Interviewer: A phenylalanine sits among acidic side chains on the strands of our target, the immunity protein Imm1 from Thermoactinomycetaceae. The binder is a nanobody, and numbering is sequential along each chain.

Target sequence: MKWELCLERIDYVETLPTWERVYEVIKQMDGKKLTNFSLDPLNGEGASLLCGGGDLIDGERRYKVEYFNEEDGSGYYLINPEEPEDKEYELTIQVSDVQPAKYCVKQEDVIKAFEYFYKTGQRNPELQWEEY

Starting nanobody: EVQLVESGGGLVKPGGSLRLSCAASGRDFSKMTLAWFRQAPGKEREFVSAINGGGTTLYADSVKGRFTISRDNAKNSLYLQMNSLRAEDTAVYYCAAVRRQFFTTSANEYAYWGQGTLVTVSS

Here is the predicted structure of the unmutated complex.
């Protein structure tokens, strides 16, 4: 798959990133200096995967991950099924907003989701996703 | 396909108020990030405000504290309440939408656009 890597929406666009470059970006997200990035299809066809946040919450970084396919209009959030349905966390995705805890995933799941997507253009089937 | 139609533009004196509306047709309004942009004569289209499906808002610095964006998903409508209007607010105001929950201030990222409604702030 051939990707564009977009930081802070389209303020910075990089074509044909290596996986190591994408991994490095995930590690840099802090909910302050870098609050979102995406992988978008270079040819404009297919799905995008977006990551926002990186805020420290109780000593652990939390993120929101969105899959969106322009061709069929489908959208999914990556979920953390171990979080209670009634808990919320504050994440910064250019602006700060309260997010249901189930959408606030840990860095290891961000890496798993993005690595599979980088290789396949698809949602990682070993993770849980909720259609919105 | 989503269609957007703005209304509520007009002539208003400085310090006055105006409320813009944007009626949407089509599917999945509640899944969209919605925005207002404006374009003054001889200038580039500029971001004014956005609201995502979860209700979080973003404002350009030039309008913070004076403008309020809101949405009504039951009516498929987007609103912009404009208070304390100034001559520099004179522009054609555009409604825009994209099926994406992360904010974007770049016009190029919005998929659907209205035709615009003219707001003139003049003595």
């Amino acid at each position: 798959m051939k990707w564009e890597l977009c930081l802070e929406r389209i303020d910075y666009v990089e074509t044909l990133p290596t996986w190591e470059r994408v991994y490095e970006v995930i590690k840099q997200m802090d909910g302050k200096k870098l609050t979102n990035f995406s992988l978008d299809p270079l040819n404009g066809e297919g799905a995008s995967l977006l990551c926002g946040g990186g805020d420290l919450i109780d000593g652990e970084r939390r993120y929101k991950v969105e899959y969106f396919n322009e061709e069929d209009g489908s959208g999914y959030y990556l979920i953390n099924p171990e979080e209670p349905e009634d808990k919320e966390y504050e994440l910064t995705i250019q602006v700060s907003d309260v997010q249901p805890a189930k959408y606030c995933v840990k860095q290891e799941d961000v890496i798993k989701a993005f690595e599979y997507f980088y290789k396949t253009g698809q949602r990682n089937p070993e993770l849980q996703w909720e259609e919105y | 396909e989503v269609q957007l139609v703005e209304s509520g533009g007009g002539l208003v004196k400085p310090g006055g108020s105006l409320r813009l509306s944007c009626a949407a047709s089509g599917r999945d309004f509640s899944k969209m990030t919605l925005a207002w942009f404006r374009q003054a004569p001889g200038k580039e289209r500029e971001f004014v405000s956005a609201i995502n499906g979860g209700g979080t808002t973003l404002y350009a610095d030039s309008v913070k504290g004076r403008f309020t964006i809101s949405r009504d998903n039951a009516k498929n409508s987007l609103y912009l309440q404009m208070n304390s209007l100034r001559a520099e607010d004179t522009a054609v105001y555009y409604c825009a939408a994209v099926r994406r929950q992360f904010f974007t201030t770049s016009a190029n990222e919005y998929a659907y656009w209205g035709q615009g409604t003219l707001v003139t702030v003049s003595s």

How should we read the comparisons?

Designer: Every structure and every verdict on binding is computed from a modeled interface, with nothing measured. Each round is compared with the parent, the best design so far.

Interviewer: What comes of R100E/F102S/E109D, in the nanobody's CDR3 loop?

Designer: It ranks lower, so the start remains the parent. The replacements reverse a positive charge, remove an aromatic ring and shorten an acidic side chain. Neither design has a reliable placement on Imm1, so contacts cannot explain the result.

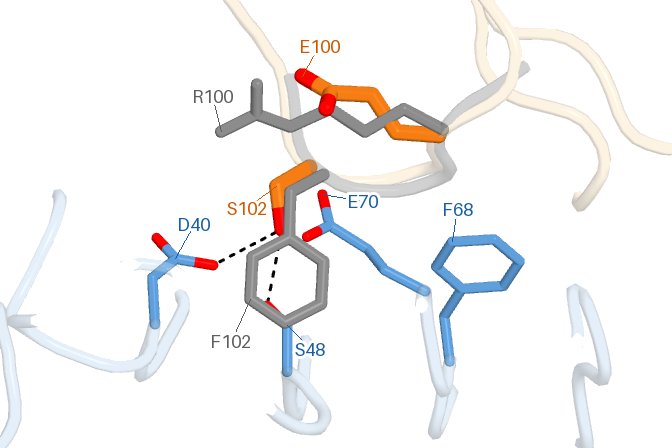
F102S and R100E near target Asp40, Ser48, Phe68 and Glu70, with the parent laid onto the variant's pose, old side chains in gray, new ones in orange and target residues in blue. These views use one predicted model apiece and draw its polar contacts as dashes; a bond that most other predictions lack is treated as absent in the text.

Interviewer: And F103D, in the same loop?

Designer: Predicted affinity decreases, and the replacement is dropped. A large hydrophobic ring gives way to a small acid. Extra negative charge may suit this acidic surface poorly, but the binding geometry is still too uncertain to say.

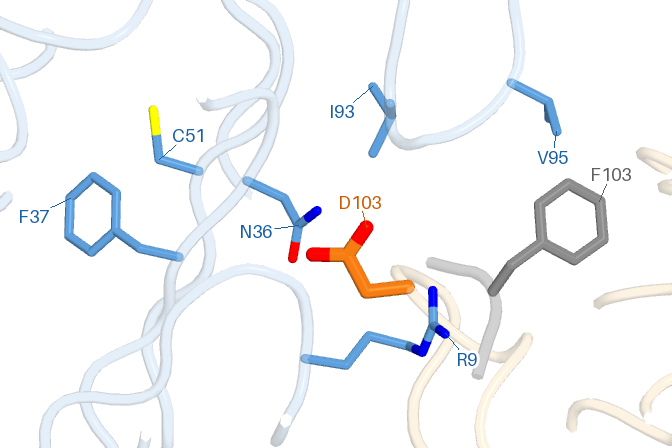
F103D with target Arg9, Asn36, Phe37, Cys51, Ile93 and Val95.

Interviewer: What about F102E?

Designer: That is computed to be unfavorable, and Phe102 stays. It makes a similar ring-to-acid exchange one position earlier in CDR3, again without a trustworthy pose from which to read contacts.

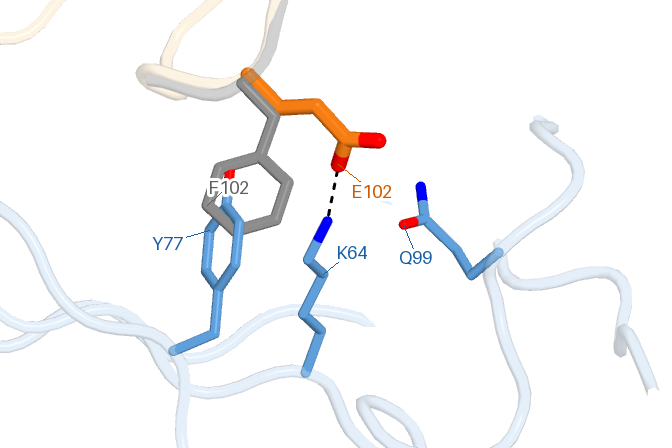
F102E near target Lys64, Tyr77 and Gln99, with the parent laid onto the variant's pose.

Interviewer: How does E109K fare?

Designer: It ranks far higher and becomes the parent. The nanobody now has a well-defined placement, in which Lys109 of CDR3 forms salt bridges with target Glu4 and Asp40. A glutamate in that spot would face like charges, so the reversal probably turns repulsion into attraction. The aspartate in the first round would leave that mismatch in place.

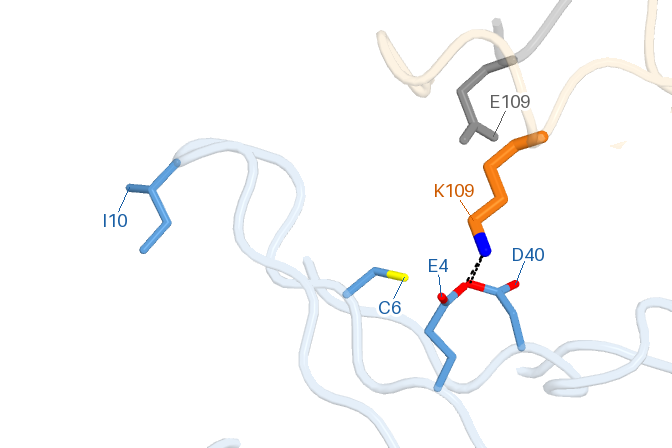
E109K with target Glu4, Cys6, Ile10 and Asp40.

Interviewer: What does R100K do?

Designer: Predicted affinity decreases, so Arg100 is kept. In the parent, this CDR3 arginine rests against target Leu50 and Phe68 while pairing with Glu8 and Asp40. Lysine keeps the packing but loses the salt bridges, although binder Ser106 picks up a hydrogen bond to target Asp11. Since the charge is unchanged, arginine's longer reach and broader charged tip may be the difference.

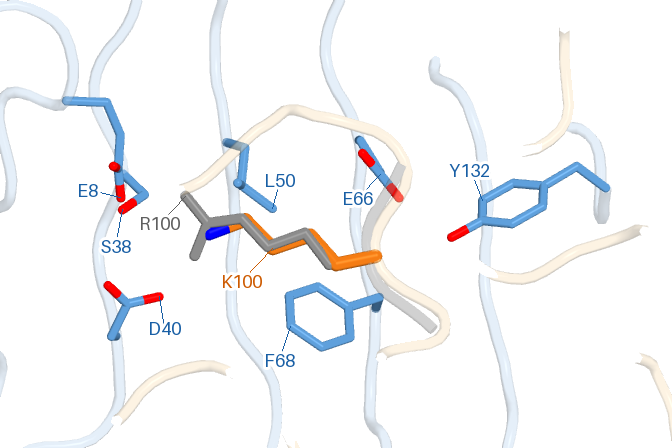
R100K with target Glu8, Asp40, Leu50 and Phe68.

Interviewer: And T104N?

Designer: The variant ranks lower and is set aside. Thr104 in CDR3 hydrogen-bonds to Glu8, on a target loop, whereas asparagine only grazes target Gln94. Neighboring binder Thr105 also loses its backbone hydrogen bond to Glu8. Both side chains are polar, so threonine's shape probably matters, placing its hydroxyl where it holds this stretch against the target.

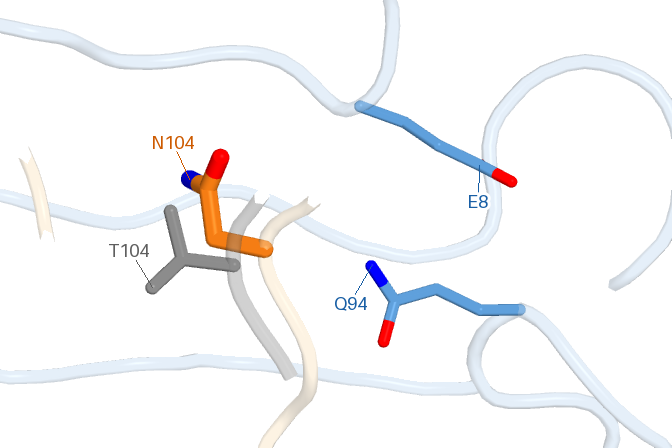
T104N with target Glu8 and Gln94.

Interviewer: What happens with M32R/Q101N/F102Y?

Designer: The combination is computed to be strongly unfavorable, and the parent stands. There, Met32 in CDR1 just brushes target Glu70. Binder Gln101 lies against target Glu66 and Tyr132, while binder Phe102 fills a pocket formed by Leu50, Cys51, Gly52, Lys64, Glu66 and Ile93. Both CDR3 residues also make backbone hydrogen bonds to Glu66. The variant has no dependable pose, and this round cannot assign the loss to any one replacement.

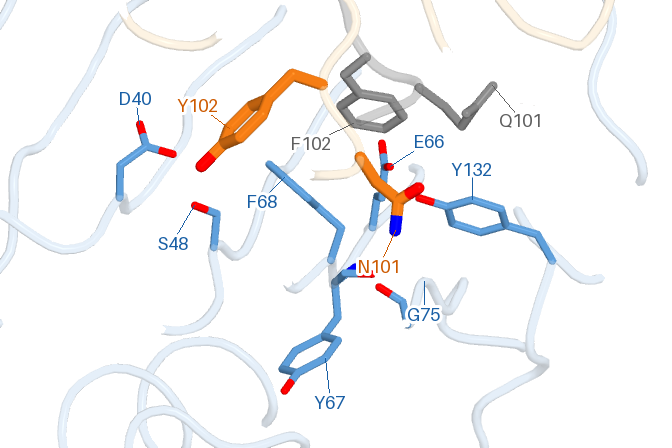
F102Y and Q101N near target Glu66, Tyr67, Phe68 and Tyr132, with the variant laid onto the parent's pose.

Interviewer: What about M32Y?

Designer: Predicted affinity increases, and Tyr32 joins Lys109 in the parent. The tyrosine only skims target Glu70 and Gly73, so its own contacts explain little. The larger change is at binder Arg99, which gives up its packing and salt bridge with target Glu70, settles against Phe68 and Tyr132, and hydrogen-bonds to the Gly73 backbone. Binder Arg100 meanwhile loses its salt bridge to target Glu8. The CDR1 ring may help indirectly, by changing how CDR3 sits.

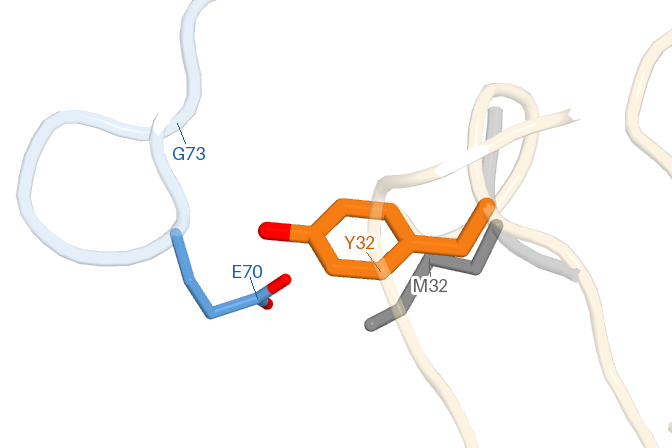
M32Y with target Glu70 and Gly73.

Interviewer: How does V98N/F102Q/T104Y compare?

Designer: It ranks far lower, and none of these CDR3 replacements is kept. Val98 lightly touches target Phe68 and Glu70, while asparagine makes no lasting contact. Gln102 still meets target Leu50 and Ile93 and hydrogen-bonds to the Lys64 backbone, but loses the rest of the pocket and the backbone bond to Glu66. Tyr104 trades threonine's hydrogen bond for packing against target Glu8, Ser38 and Leu50.

Elsewhere, binder Arg100 and Ser106 gain polar contacts, while Arg99, Gln101 and Ala111 lose some of their hold. A poorly filled pocket is a plausible cause, though the effects cannot be separated.

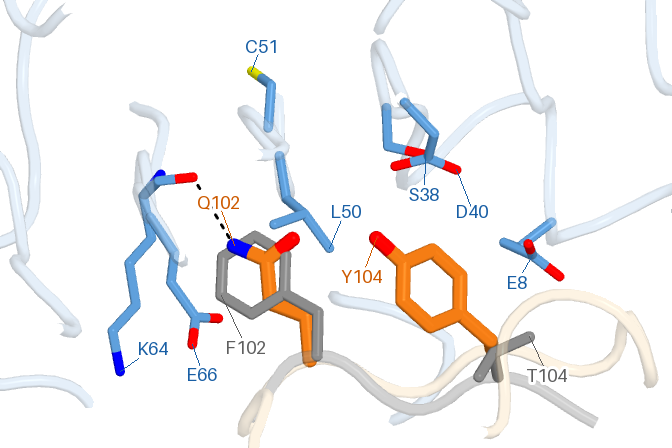
F102Q and T104Y with target Glu8, Ser38, Leu50, Lys64 and Glu66.

Interviewer: And F102Y by itself?

Designer: Predicted affinity decreases sharply, so Phe102 stays. Tyrosine keeps most of the pocket contacts and the backbone bond to target Glu66. It even adds a hydrogen bond to the Lys64 backbone, though it no longer packs against Glu66. Those changes hardly account for so large a drop. One inference is that the pocket has little room for a hydroxyl, or that burying it costs more than the new bond repays.

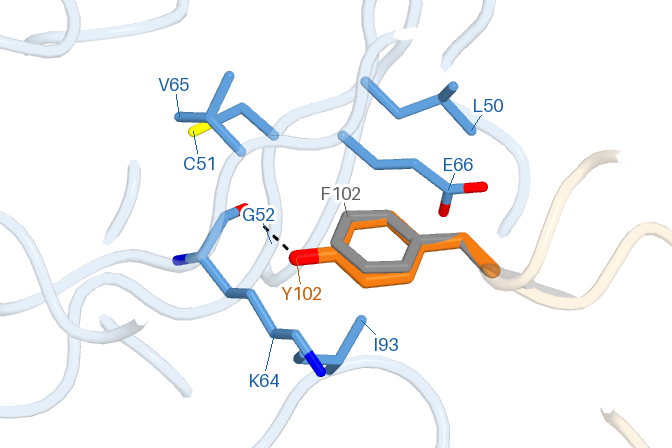
F102Y with target Leu50, Cys51, Gly52, Lys64, Glu66 and Ile93.

Interviewer: What is the outcome for R99H?

Designer: It is computed to be unfavorable and is not carried forward. At this CDR3 position, histidine retains the hydrogen bonds to target Glu70 and Gly73 and lies against Gly73 and Ser74. It loses arginine's packing with Phe68 and Tyr132, along with the backbone bond to Tyr132. Binder Arg100 regains its salt bridge to target Glu8, apparently without making up the difference. A short, rigid, polar ring may fit those aromatic neighbors less well.

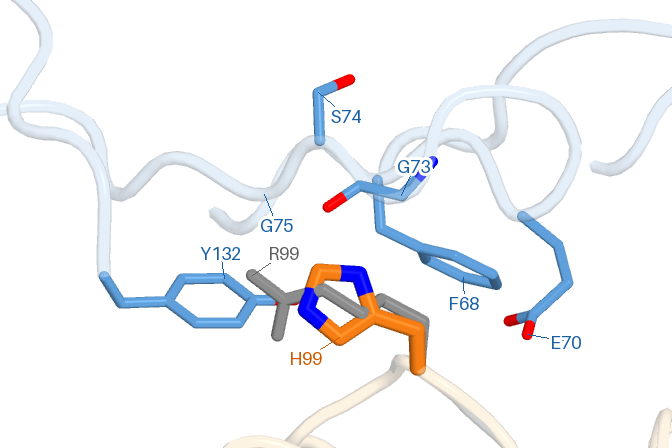
R99H with target Phe68, Glu70, Gly73, Ser74 and Tyr132.

Interviewer: Where does F102G/F103E/A111H land?

Designer: Far lower than the parent, which is retained. The variant can no longer be placed with confidence. In the parent's CDR3, Phe102 occupies the pocket, Phe103 makes backbone hydrogen bonds to target Asn36 and Gln94, and Ala111 sits against target Glu70. Glycine would empty the pocket, glutamate adds negative charge, and histidine needs more space than alanine. Any of them could contribute.

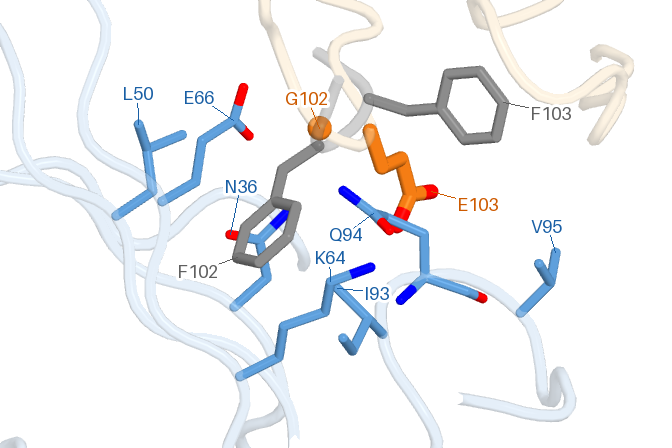
F102G and F103E near target Asn36, Leu50, Glu66, Ile93 and Gln94, with the variant laid onto the parent's pose.

Interviewer: What does Q101I do?

Designer: It is computed to be highly unfavorable, so Gln101 remains. Glutamine packs against target Glu66 and Tyr132 and makes a backbone bond to Glu66, but with isoleucine no reliable pose emerges. Isoleucine is nonpolar and branches close to the backbone, so it may crowd this segment or suit its polar surroundings poorly.

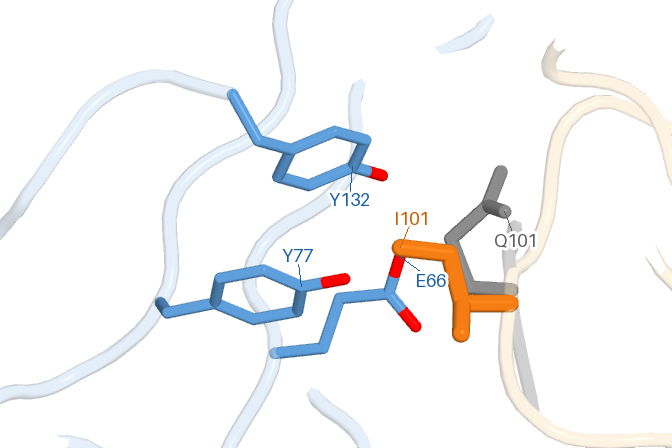
Q101I with target Glu66, Tyr77 and Tyr132.

Interviewer: And R99L/F102M/S106R?

Designer: Predicted affinity increases, and all three CDR3 replacements enter the parent. Leu99 nestles against target Phe68, Gly73 and Ser74 and keeps the backbone bonds to Glu70 and Tyr132, which suggests that a charge is dispensable here. Met102 occupies the pocket, exchanging packing with target Glu66 for Val65 while preserving the backbone bond to Glu66. Where Ser106 scarcely reaches target Glu8 and Asp11, Arg106 forms a salt bridge with Asp11 and leans on Val13.

Binder Thr105 also gains a hydrogen bond to target Glu8, and binder Lys31 trades contact with target Tyr132 for a bond to the Gly73 backbone. The new salt bridge is an appealing explanation, but no variant isolates it.

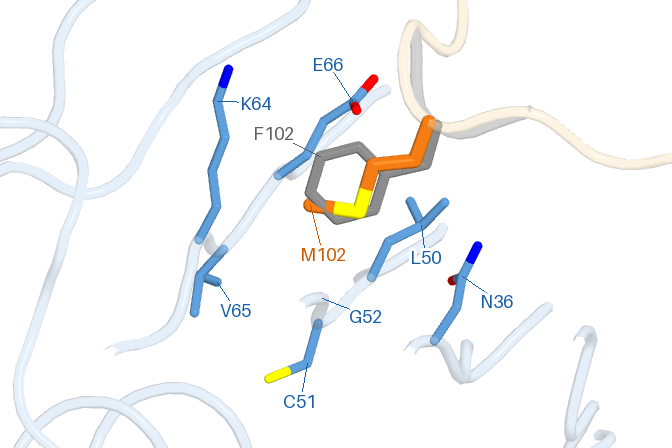
F102M with target Leu50, Cys51, Gly52, Lys64, Val65 and Glu66.

Interviewer: How does L58W, in CDR2, fare?

Designer: The ranking is essentially unchanged, so Leu58 stays. Leucine already touches target Gln94. Tryptophan extends that contact to Val95, and binder Phe103 also comes to rest against Gln94. Covering more of this target loop brings no clear predicted benefit.

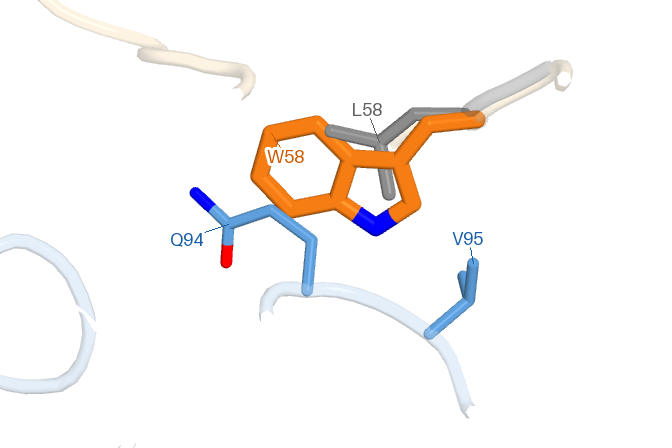
L58W with target Gln94 and Val95.

Interviewer: Which design ranks highest overall?

Designer: The one carrying M32Y/R99L/F102M/S106R/E109K. It ranks far higher than the start, and its interface is predicted with confidence.

Its sequence: EVQLVESGGGLVKPGGSLRLSCAASGRDFSKYTLAWFRQAPGKEREFVSAINGGGTTLYADSVKGRFTISRDNAKNSLYLQMNSLRAEDTAVYYCAAVLRQMFTTRANKYAYWGQGTLVTVSS

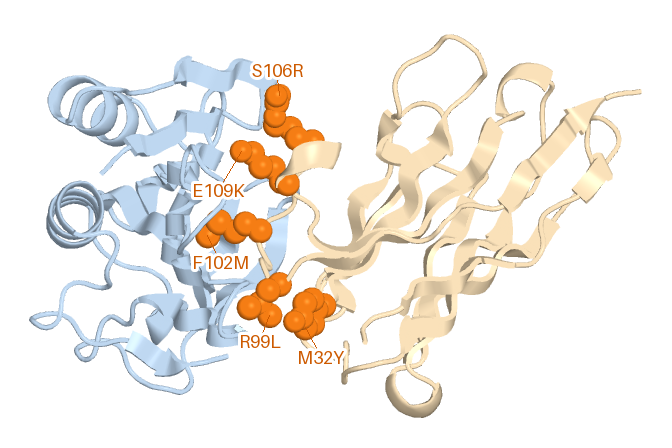
The whole final complex, with the target in pale blue, the binder in pale orange and the side chains that differ from the start as orange spheres.

Interviewer: So what does Imm1 want from a binder?

Designer: The predictions favor an interface carried by CDR3, with positive side chains placed to meet the target's acids. The clearest case is Lys109 facing target Glu4 and Asp40. Arg106 beside target Asp11 fits the pattern, though it arrives with other replacements. Arginine is preferred to lysine at binder position 100, even if the final model shows only its packing against target Leu50 and Phe68.

They also favor a sizable nonpolar side chain, phenylalanine or methionine, at binder position 102, in the pocket around target Leu50 and Ile93. Keep Gln101 alongside target Glu66, Thr104 and Thr105 bonded to target Glu8, and a residue at 99, such as leucine or arginine, that reaches target Phe68. Outside CDR3, Tyr32 seems to help indirectly, while Lys31, Thr56 and Leu58 meet target Gly73, Asp97 and Gln94, respectively.

On the binder, the predictions argue against added acids in CDR3, polar or tiny residues at 102, isoleucine at 101 and histidine at 99. Even conservative replacements deserve caution: tyrosine at 102 adds just a hydroxyl and gains a hydrogen bond, yet it ranks far lower.